# Editing an antibody Fv against an IPExxxVDY family protein

A helical tryptophan is the bulkiest residue at this site on an IPExxxVDY family protein from Bacteroidota. Leucines sit nearby, and the surrounding loops are rich in acidic side chains. All structures and binding effects here are computed estimates that would need testing at the bench.

Target sequence: MSAKITLDFVAYSDIAVLAVCAPMRDYRFIWHINNDLQYSFAQEPPFSWFHKKLKADYEFALFTCPNHEDIVILSNRNENVLLVPKLATVDFFIVFTDSADPKEVALWKNTLQKIQGVTLITQLQGKQLDDFQTILSDIEAQETERKKAEKQERKGF

Starting Fv: VH: QVQLQQSGAEVKKPGESLKISCEASGYSFRSYVMGWVRQMPGKGLEWMGIIYPELGDIRYSPPFQGQVTITADRSITTAYLEWSSLKASDTAMYYCARVKLSFGNRVYVPWGQGTLVTVSS VL: DIQMTQSPDSLAVSLGERATINCESSQTLLRSLINSNFLAWYQQKPGQPPKLLISWADSRYSGVPDRFSGSGSGTSFTLTISSLQAEDVAVYYCQQTLQEPSTFGQGTRLEIK

Predicted starting complex, target first:
Amino acid sequence: MSAKITLDFVAYSDIAVLAVCAPMRDYRFIWHINNDLQYSFAQEPPFSWFHKKLKADYEFALFTCPNHEDIVILSNRNENVLLVPKLATVDFFIVFTDSADPKEVALWKNTLQKIQGVTLITQLQGKQLDDFQTILSDIEAQETERKKAEKQERKGF
Amino acid sequence: QVQLQQSGAEVKKPGESLKISCEASGYSFRSYVMGWVRQMPGKGLEWMGIIYPELGDIRYSPPFQGQVTITADRSITTAYLEWSSLKASDTAMYYCARVKLSFGNRVYVPWGQGTLVTVSS
Amino acid sequence: DIQMTQSPDSLAVSLGERATINCESSQTLLRSLINSNFLAWYQQKPGQPPKLLISWADSRYSGVPDRFSGSGSGTSFTLTISSLQAEDVAVYYCQQTLQEPSTFGQGTRLEIK
Repeated sequence: MSAKITLDFVAYSDIAVLAVCAPMRDYRFIWHINNDLQYSFAQEPPFSWFHKKLKADYEFALFTCPNHEDIVILSNRNENVLLVPKLATVDFFIVFTDSADPKEVALWKNTLQKIQGVTLITQLQGKQLDDFQTILSDIEAQETERKKAEKQERKGF
Repeated sequence: QVQLQQSGAEVKKPGESLKISCEASGYSFRSYVMGWVRQMPGKGLEWMGIIYPELGDIRYSPPFQGQVTITADRSITTAYLEWSSLKASDTAMYYCARVKLSFGNRVYVPWGQGTLVTVSS
Repeated sequence: DIQMTQSPDSLAVSLGERATINCESSQTLLRSLINSNFLAWYQQKPGQPPKLLISWADSRYSGVPDRFSGSGSGTSFTLTISSLQAEDVAVYYCQQTLQEPSTFGQGTRLEIK
């Protein structure tokens, strides 16, 4: 019942989020990131998010990169369903969980703007960032529960 | 948000083995990249080595190659520094630091509190 | 390996005055494609671990006071404290962050004059 309350998104400091409008499939966007920025993002198992308004669970794509534990890429779309409906034109989020060095975020934004098909990139601020942080807390809670289950199975000796 | 907790101070004799630890806390989708730095009493910072646990790549500065072993346990996000046979010259403060990679840059932040290792007869 | 040399080895500066610490690398730290220098500065107060002040040669890390600034490019870099405070007494290190081994300068001890 209370497993979710052991993780609090507000315990994160110096988080940054780039909202990317790029009307293309996720594998194409990720290919550009890996090719142009020389990263190795790969898809993780998707996460389920209960959409309060739609009253259903939907799966959204999640991408991570080896040895870059502070960056996650999320899709805002699952077919016609949005992770963040108030940001309907956003296709991808780039989440920096340690953004205390603003140069990194600026380099990402400047490089992504050069990708053909990227139409707009904004950094979430204020209420938009606060609302998004609730979603991050839920993603983090799901990941923590999965890690606990894996650790418990390894101790099943 | 990432915090590093190192194991406690050690007092050892020459020839004894030792394994000290650096545990990362805080949420992460991936294992942390970790570096080790030595500071001998009254001296500056010396880069010892780095471990990239996702690919299993470990790199040492030449003076430390073959002198210590760096390992990690990716499931609990802990890095280790190990000696099979300590020498008095190993007396130093040992720091771990999380290495944040960004466009190939290697930014050391945060640092652990340090583990003082004293080796004397 | 890239050698990092700091100057001076120590300096004494009056409260409120400017302190300047230099760092030179044996090879360029500039990656021209991203127009960025792979150089960091650290502060180490007595009895404490090092603390990151500046990355990318000139990018102040979050929570670092405005009086700290970094400048320089290529092989020559400077850390400046514009108005020295008592709490700035420490040893300062530069580090090249371009390649491994990711070597440090020998350190510069800063004291109140």

Numbering is sequential along each chain, rather than by an antibody scheme. Binder residues carry a VH or VL prefix, and unprefixed residues belong to the target. Each mutant was made from and compared with the parent sequence, the best design up to that point.

## 1. VH F103→G and VL Y61→P

VH F103, in CDR-H3, packed against L37, L107 and W108, and its backbone hydrogen-bonded to Y39. VL Y61, in CDR-L2, rested on A100 and D101.

The pair was predicted to weaken binding sharply and was dropped. No reliable pose emerged. Glycine leaves the hydrophobic patch uncovered and proline constrains the backbone, so either could have been responsible.

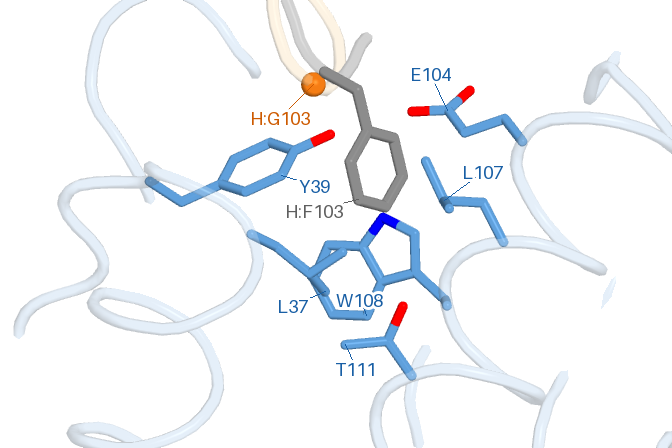
VH F103→G near L37, Y39, L107 and W108, with the old side chain gray, the new one orange and target residues blue. In every panel, a dashed line is a polar contact in that particular model; the discussion ignores those that don't recur across predictions.

## 2. VH L55→E and VL L33→F

VH L55, in CDR-H2, only grazed N67. VL L33, in CDR-L1, had no lasting target contact.

The modelled interface improved, and this mutant became the parent sequence. VH E55 hydrogen-bonded to N67, while VL F33 remained out of contact. Elsewhere, VH K100 gained a salt bridge to D98 and VH F29 lost some packing. A carboxylate plausibly suits the asparagine amide better than leucine does, although the edits were not tested separately.

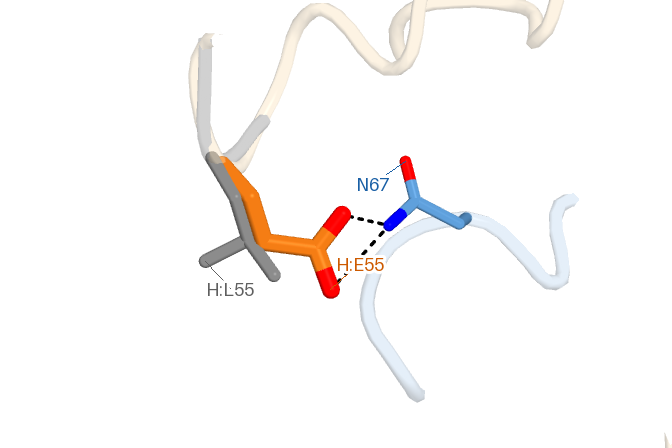
VH L55→E beside N67, with the old binder overlaid on the new pose.

## 3. VH G104→N

This CDR-H3 glycine followed VH F103 and made no sustained contact.

The edit was computed to be unfavorable and was not kept. Asparagine merely brushed Q38, and the pose shifted, breaking the salt bridges from VH R98 to D98 and VH K100 to D70. The loop may need glycine's flexibility or small size here.

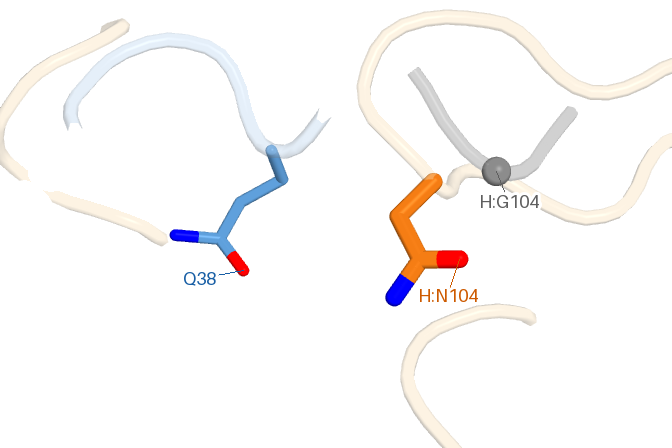
VH G104→N beside Q38.

## 4. VH F103→Y and VL Y61→L

VH F103 lay against L37, L107 and W108, with its backbone bonded to Y39. VL Y61 covered A100.

The modelled interface deteriorated severely, leaving no dependable pose, and the parent sequence stayed. A hydroxyl may fit poorly in the hydrophobic patch, or leucine may be a poor substitute for the VL ring. As in mutant 1, the two positions could not be disentangled.

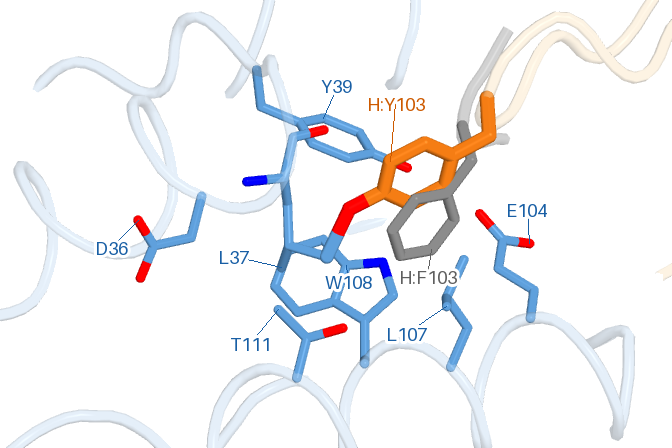
VH F103→Y near L37, Y39, L107 and W108.

## 5. VH S28→N and VL S55→E

VH S28, in CDR-H1, lightly touched T6 and D8. The framework residue VL S55 hydrogen-bonded to D101.

These edits were predicted to weaken binding greatly and were discarded. The complex could not be placed with confidence. Glutamate would bring a negative charge close to D101, a likely problem, though the VH edit may have contributed.

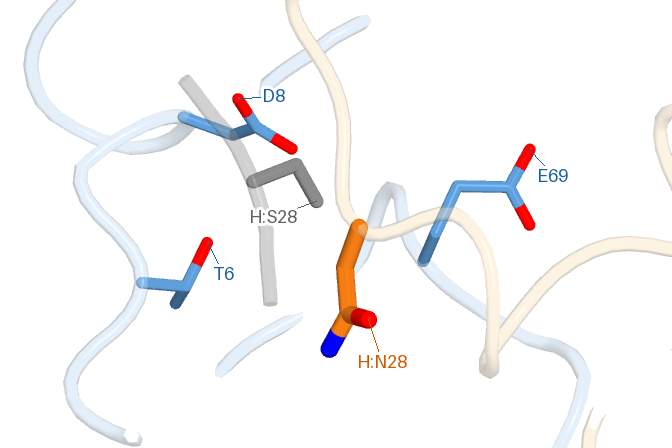
VH S28→N near T6, D8 and E69, superimposed on the parent pose.

## 6. VL S55→A

This edit removed the hydroxyl that bonded to D101.

Binding was predicted to weaken, so serine stayed. Alanine made no stable contact, and the pose moved: VH K100 lost its bonds to D98, while CDR-L1 picked up packing on D36 and T111. The serine's hydrogen bond probably helped hold the Fv in register.

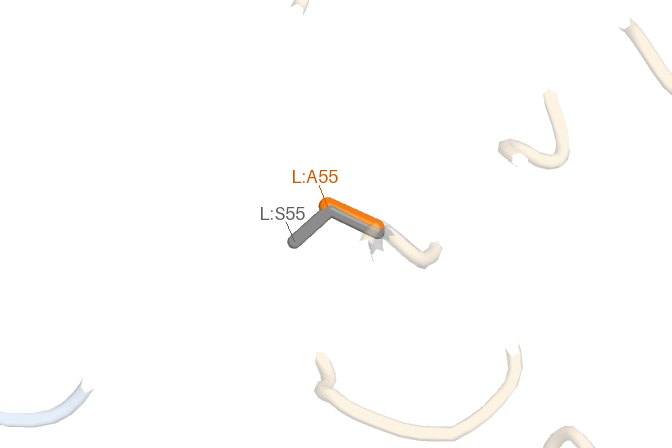
VL S55→A, with the old binder overlaid on the new pose and no target residue close enough to draw.

## 7. VH Y52→P, VL S36→K and VL S59→I

VH Y52, in CDR-H2, skimmed N67. VL S36, in CDR-L1, hydrogen-bonded to K103, as VL S59, in CDR-L2, did to D101.

The combination was computed to be highly unfavorable and was set aside. It gave no credible pose. Lysine could repel K103, isoleucine has no side-chain donor for D101, and proline could distort CDR-H2.

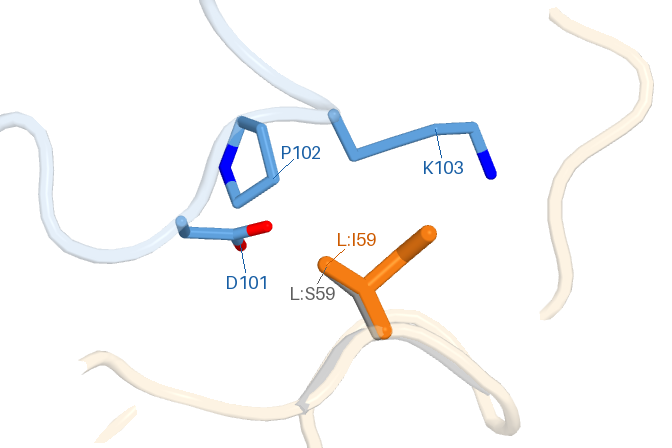
VL S59→I near D101, P102 and K103, superimposed on the parent pose.

## 8. VH L101→I, VH Y108→L and VL F38→N

VH L101, in CDR-H3, packed on H68. Neither VH Y108, in the same loop, nor VL F38, in CDR-L1, steadily touched the target.

Together they were predicted to strengthen binding, and all three entered the parent sequence. VH I101 still packed on H68, and the other two stayed off the target. VH F29 regained V72 and VH R30 bonded to T64, but other hydrogen bonds disappeared, including that from VL W56 to D101. The contacts offer no clear explanation, though the loops may have settled differently.

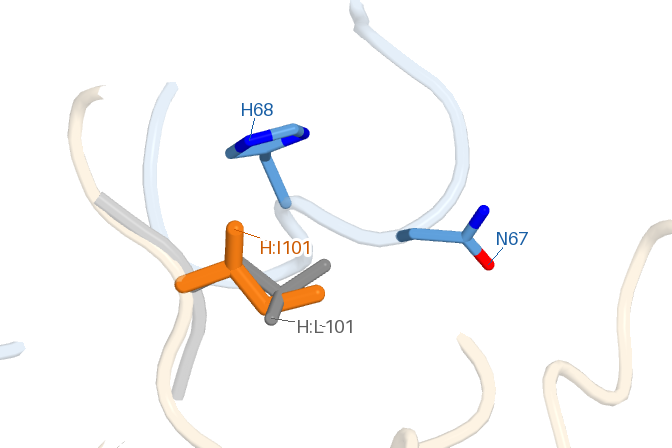
VH L101→I beside N67 and H68.

## 9. VH Y52→H and VL R60→L

VH Y52 now packed on N67, while VL R60, in CDR-L2, made glancing contact with A100 and P102.

A steep deterioration of the modelled interface ruled this pair out. No trustworthy pose was found. Such modest contacts hardly explain the result; lost loop support or the removal of a positive charge near an acidic surface might.

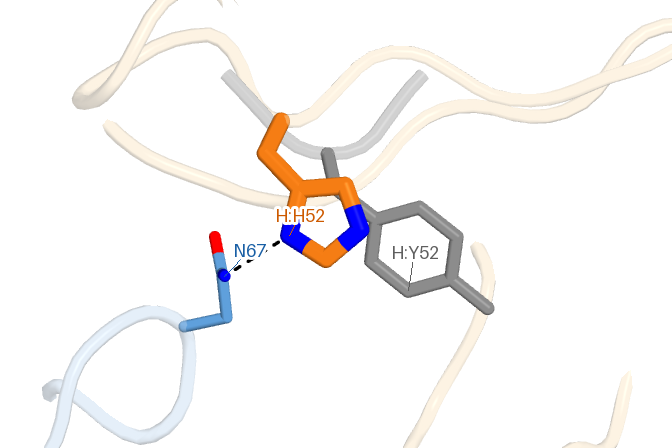
VH Y52→H beside N67.

## 10. VH R98→H, VH S102→V and VL S59→Q

In CDR-H3, VH R98 formed salt bridges with E69, D70 and D98, and VH S102 hydrogen-bonded to E104. VL S59 bonded to D101.

Predicted binding weakened substantially, and the edits were not retained. In a shifted pose, VH H98 and VL Q59 had no persistent contacts, and VH V102 kept only packing on E104. VH E54 also came near the like-charged E69. Histidine, shorter and mostly neutral, probably could not replace arginine in the acidic cluster, although the lost serine bonds may have mattered too.

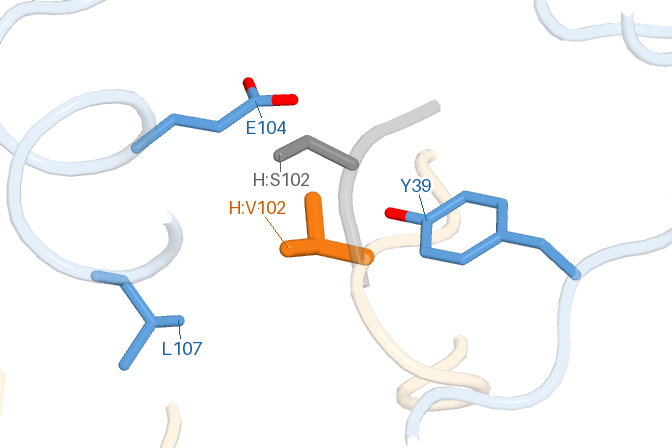
VH S102→V near Y39, E104 and L107.

## 11. VH E55→Y, VL S55→R and VL W56→Q

VH E55 bonded to N67 and VL S55 to D101. VL W56, in CDR-L2, lay against K103 and L107.

This set was computed to be strongly unfavorable, with no convincing pose, and was abandoned. Arginine complements D101 in charge but may be too large for the position. Losing the tryptophan's broad face or the glutamate's hydrogen bond could also account for the result.

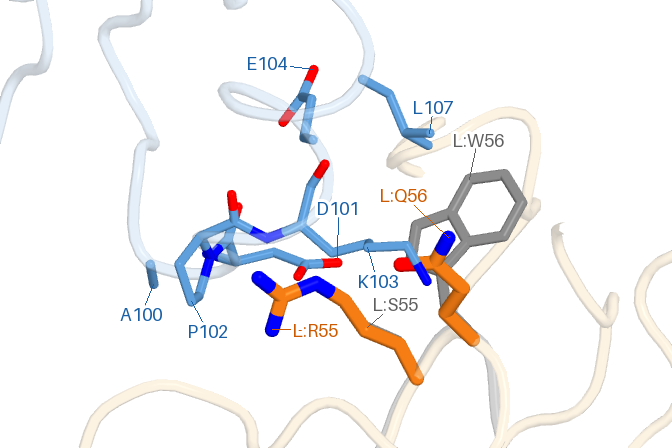
VL W56→Q and VL S55→R near D101, K103 and L107, superimposed on the parent pose.

## 12. VH R30→M, VH S31→A and VL D58→L

In CDR-H1, VH R30 bonded to T64 and packed on E69, which VH S31 just reached. VL D58, in CDR-L2, formed a salt bridge with K103.

The modelled interface deteriorated drastically, and the parent sequence was unchanged. The mutant had no well-defined pose. Nonpolar replacements probably cost it polar partners on both chains at once.

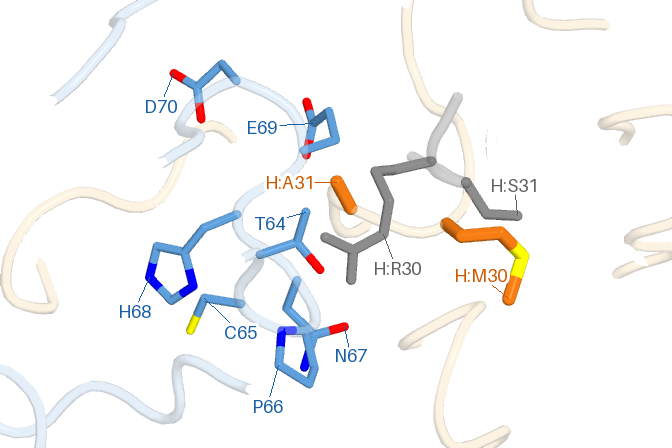
VH R30→M and VH S31→A near T64, P66 and E69, superimposed on the parent pose.

## 13. VH I101→V, VL S59→M and VL Y61→I

VH I101 packed on H68, and VL S59 bonded to D101. VL Y61 bonded to D98 while covering A100 and D101.

The prediction was for much weaker binding, so none was carried forward. The pose was unresolved. Both VL edits removed hydroxyls facing aspartates, a plausible cause, while valine offered H68 less surface.

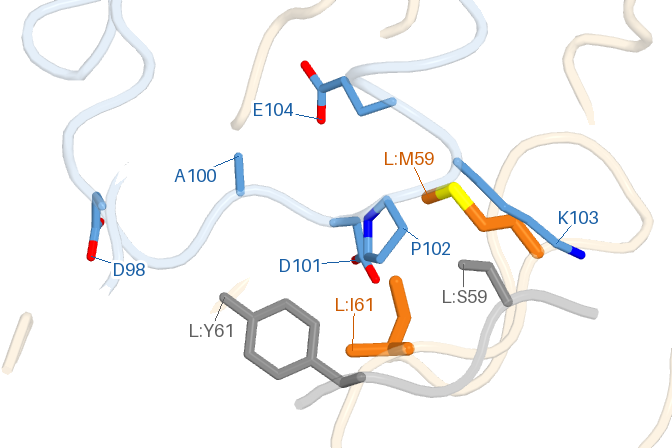
VL S59→M and VL Y61→I near D98, A100 and D101.

## 14. VL S55→N

The serine being replaced still hydrogen-bonded to D101.

Predicted binding was essentially unchanged, and the parent sequence was retained. Asparagine preserved the bond, and VL W56 gained one to D101 as VL S59 lost its own. Taken with the alanine mutant, this suggests that a compact, neutral hydrogen-bond donor suits the position.

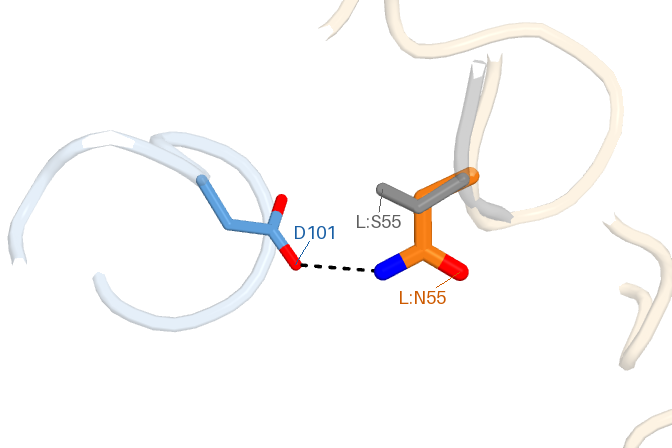
VL S55→N beside D101.

## 15. VH Y32→P

This CDR-H1 tyrosine packed on E69.

The edit was computed to be favorable and was adopted. Proline kept that contact, and VH V2 joined it on E69. VH S28 gained packing on E140 and a backbone hydrogen bond to K147, while VH K100 lost its salt bridge to D98. The smaller, rigid residue may have helped seat CDR-H1 against the target helix.

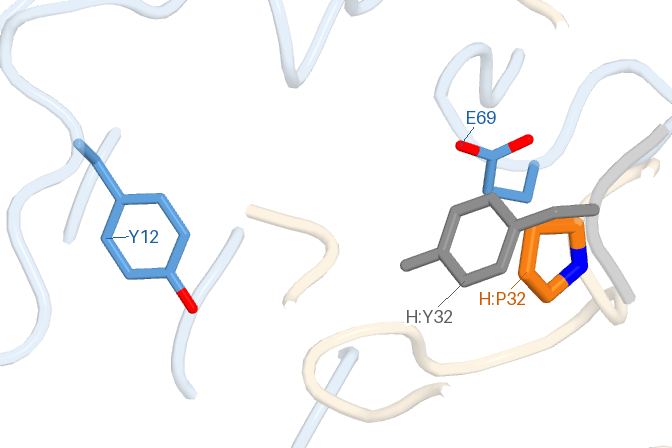
VH Y32→P near Y12 and E69.

## What the target wants

Mutant 15 was the best design overall, with a confidently modelled interface and much stronger predicted binding than the start. It carried VH Y32→P, VH L55→E, VH L101→I, VH Y108→L, VL L33→F and VL F38→N.

Final Fv: VH: QVQLQQSGAEVKKPGESLKISCEASGYSFRSPVMGWVRQMPGKGLEWMGIIYPEEGDIRYSPPFQGQVTITADRSITTAYLEWSSLKASDTAMYYCARVKISFGNRVLVPWGQGTLVTVSS VL: DIQMTQSPDSLAVSLGERATINCESSQTLLRSFINSNNLAWYQQKPGQPPKLLISWADSRYSGVPDRFSGSGSGTSFTLTISSLQAEDVAVYYCQQTLQEPSTFGQGTRLEIK

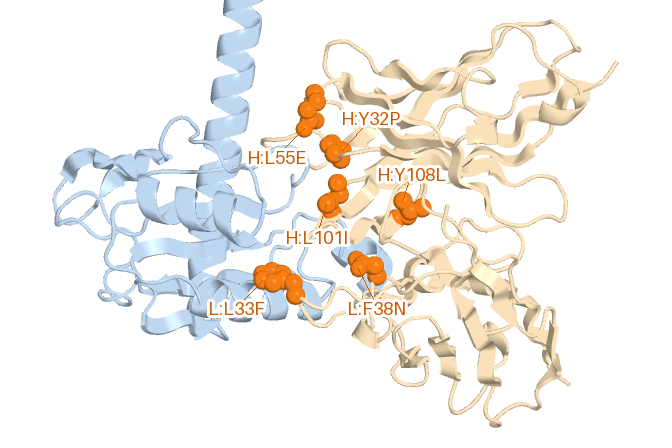
The final complex, with the target pale blue, the binder pale orange and side chains that differ from the start as orange spheres.

The predictions favor hydrophobic anchors surrounded by matched polar groups. VH F103 covered L37, Y39, L107 and W108, VH F29 packed on L62, V72 and I139, and VL W56 lay on K103 and L107. The acidic loops paired with basic side chains: VH R30 with E44, VH R98 with E69, D70 and D98, and VH K100 with D70 and the helical E104. K103 took the opposite charge from VL D58.

Around D101, the models favor small donors at VL positions 55 and 59, with VL Y61 alongside. N67 accepted glutamate at VH position 55, and CDR-H1 did better with proline at VH position 32.

The predictions argue against replacing VH G104 with asparagine or removing the donor at VL position 55. They also discourage charged residues at that position, stripping the aromatic anchors and making polar contacts nonpolar, though those lessons came from combined edits and are less certain for any one residue.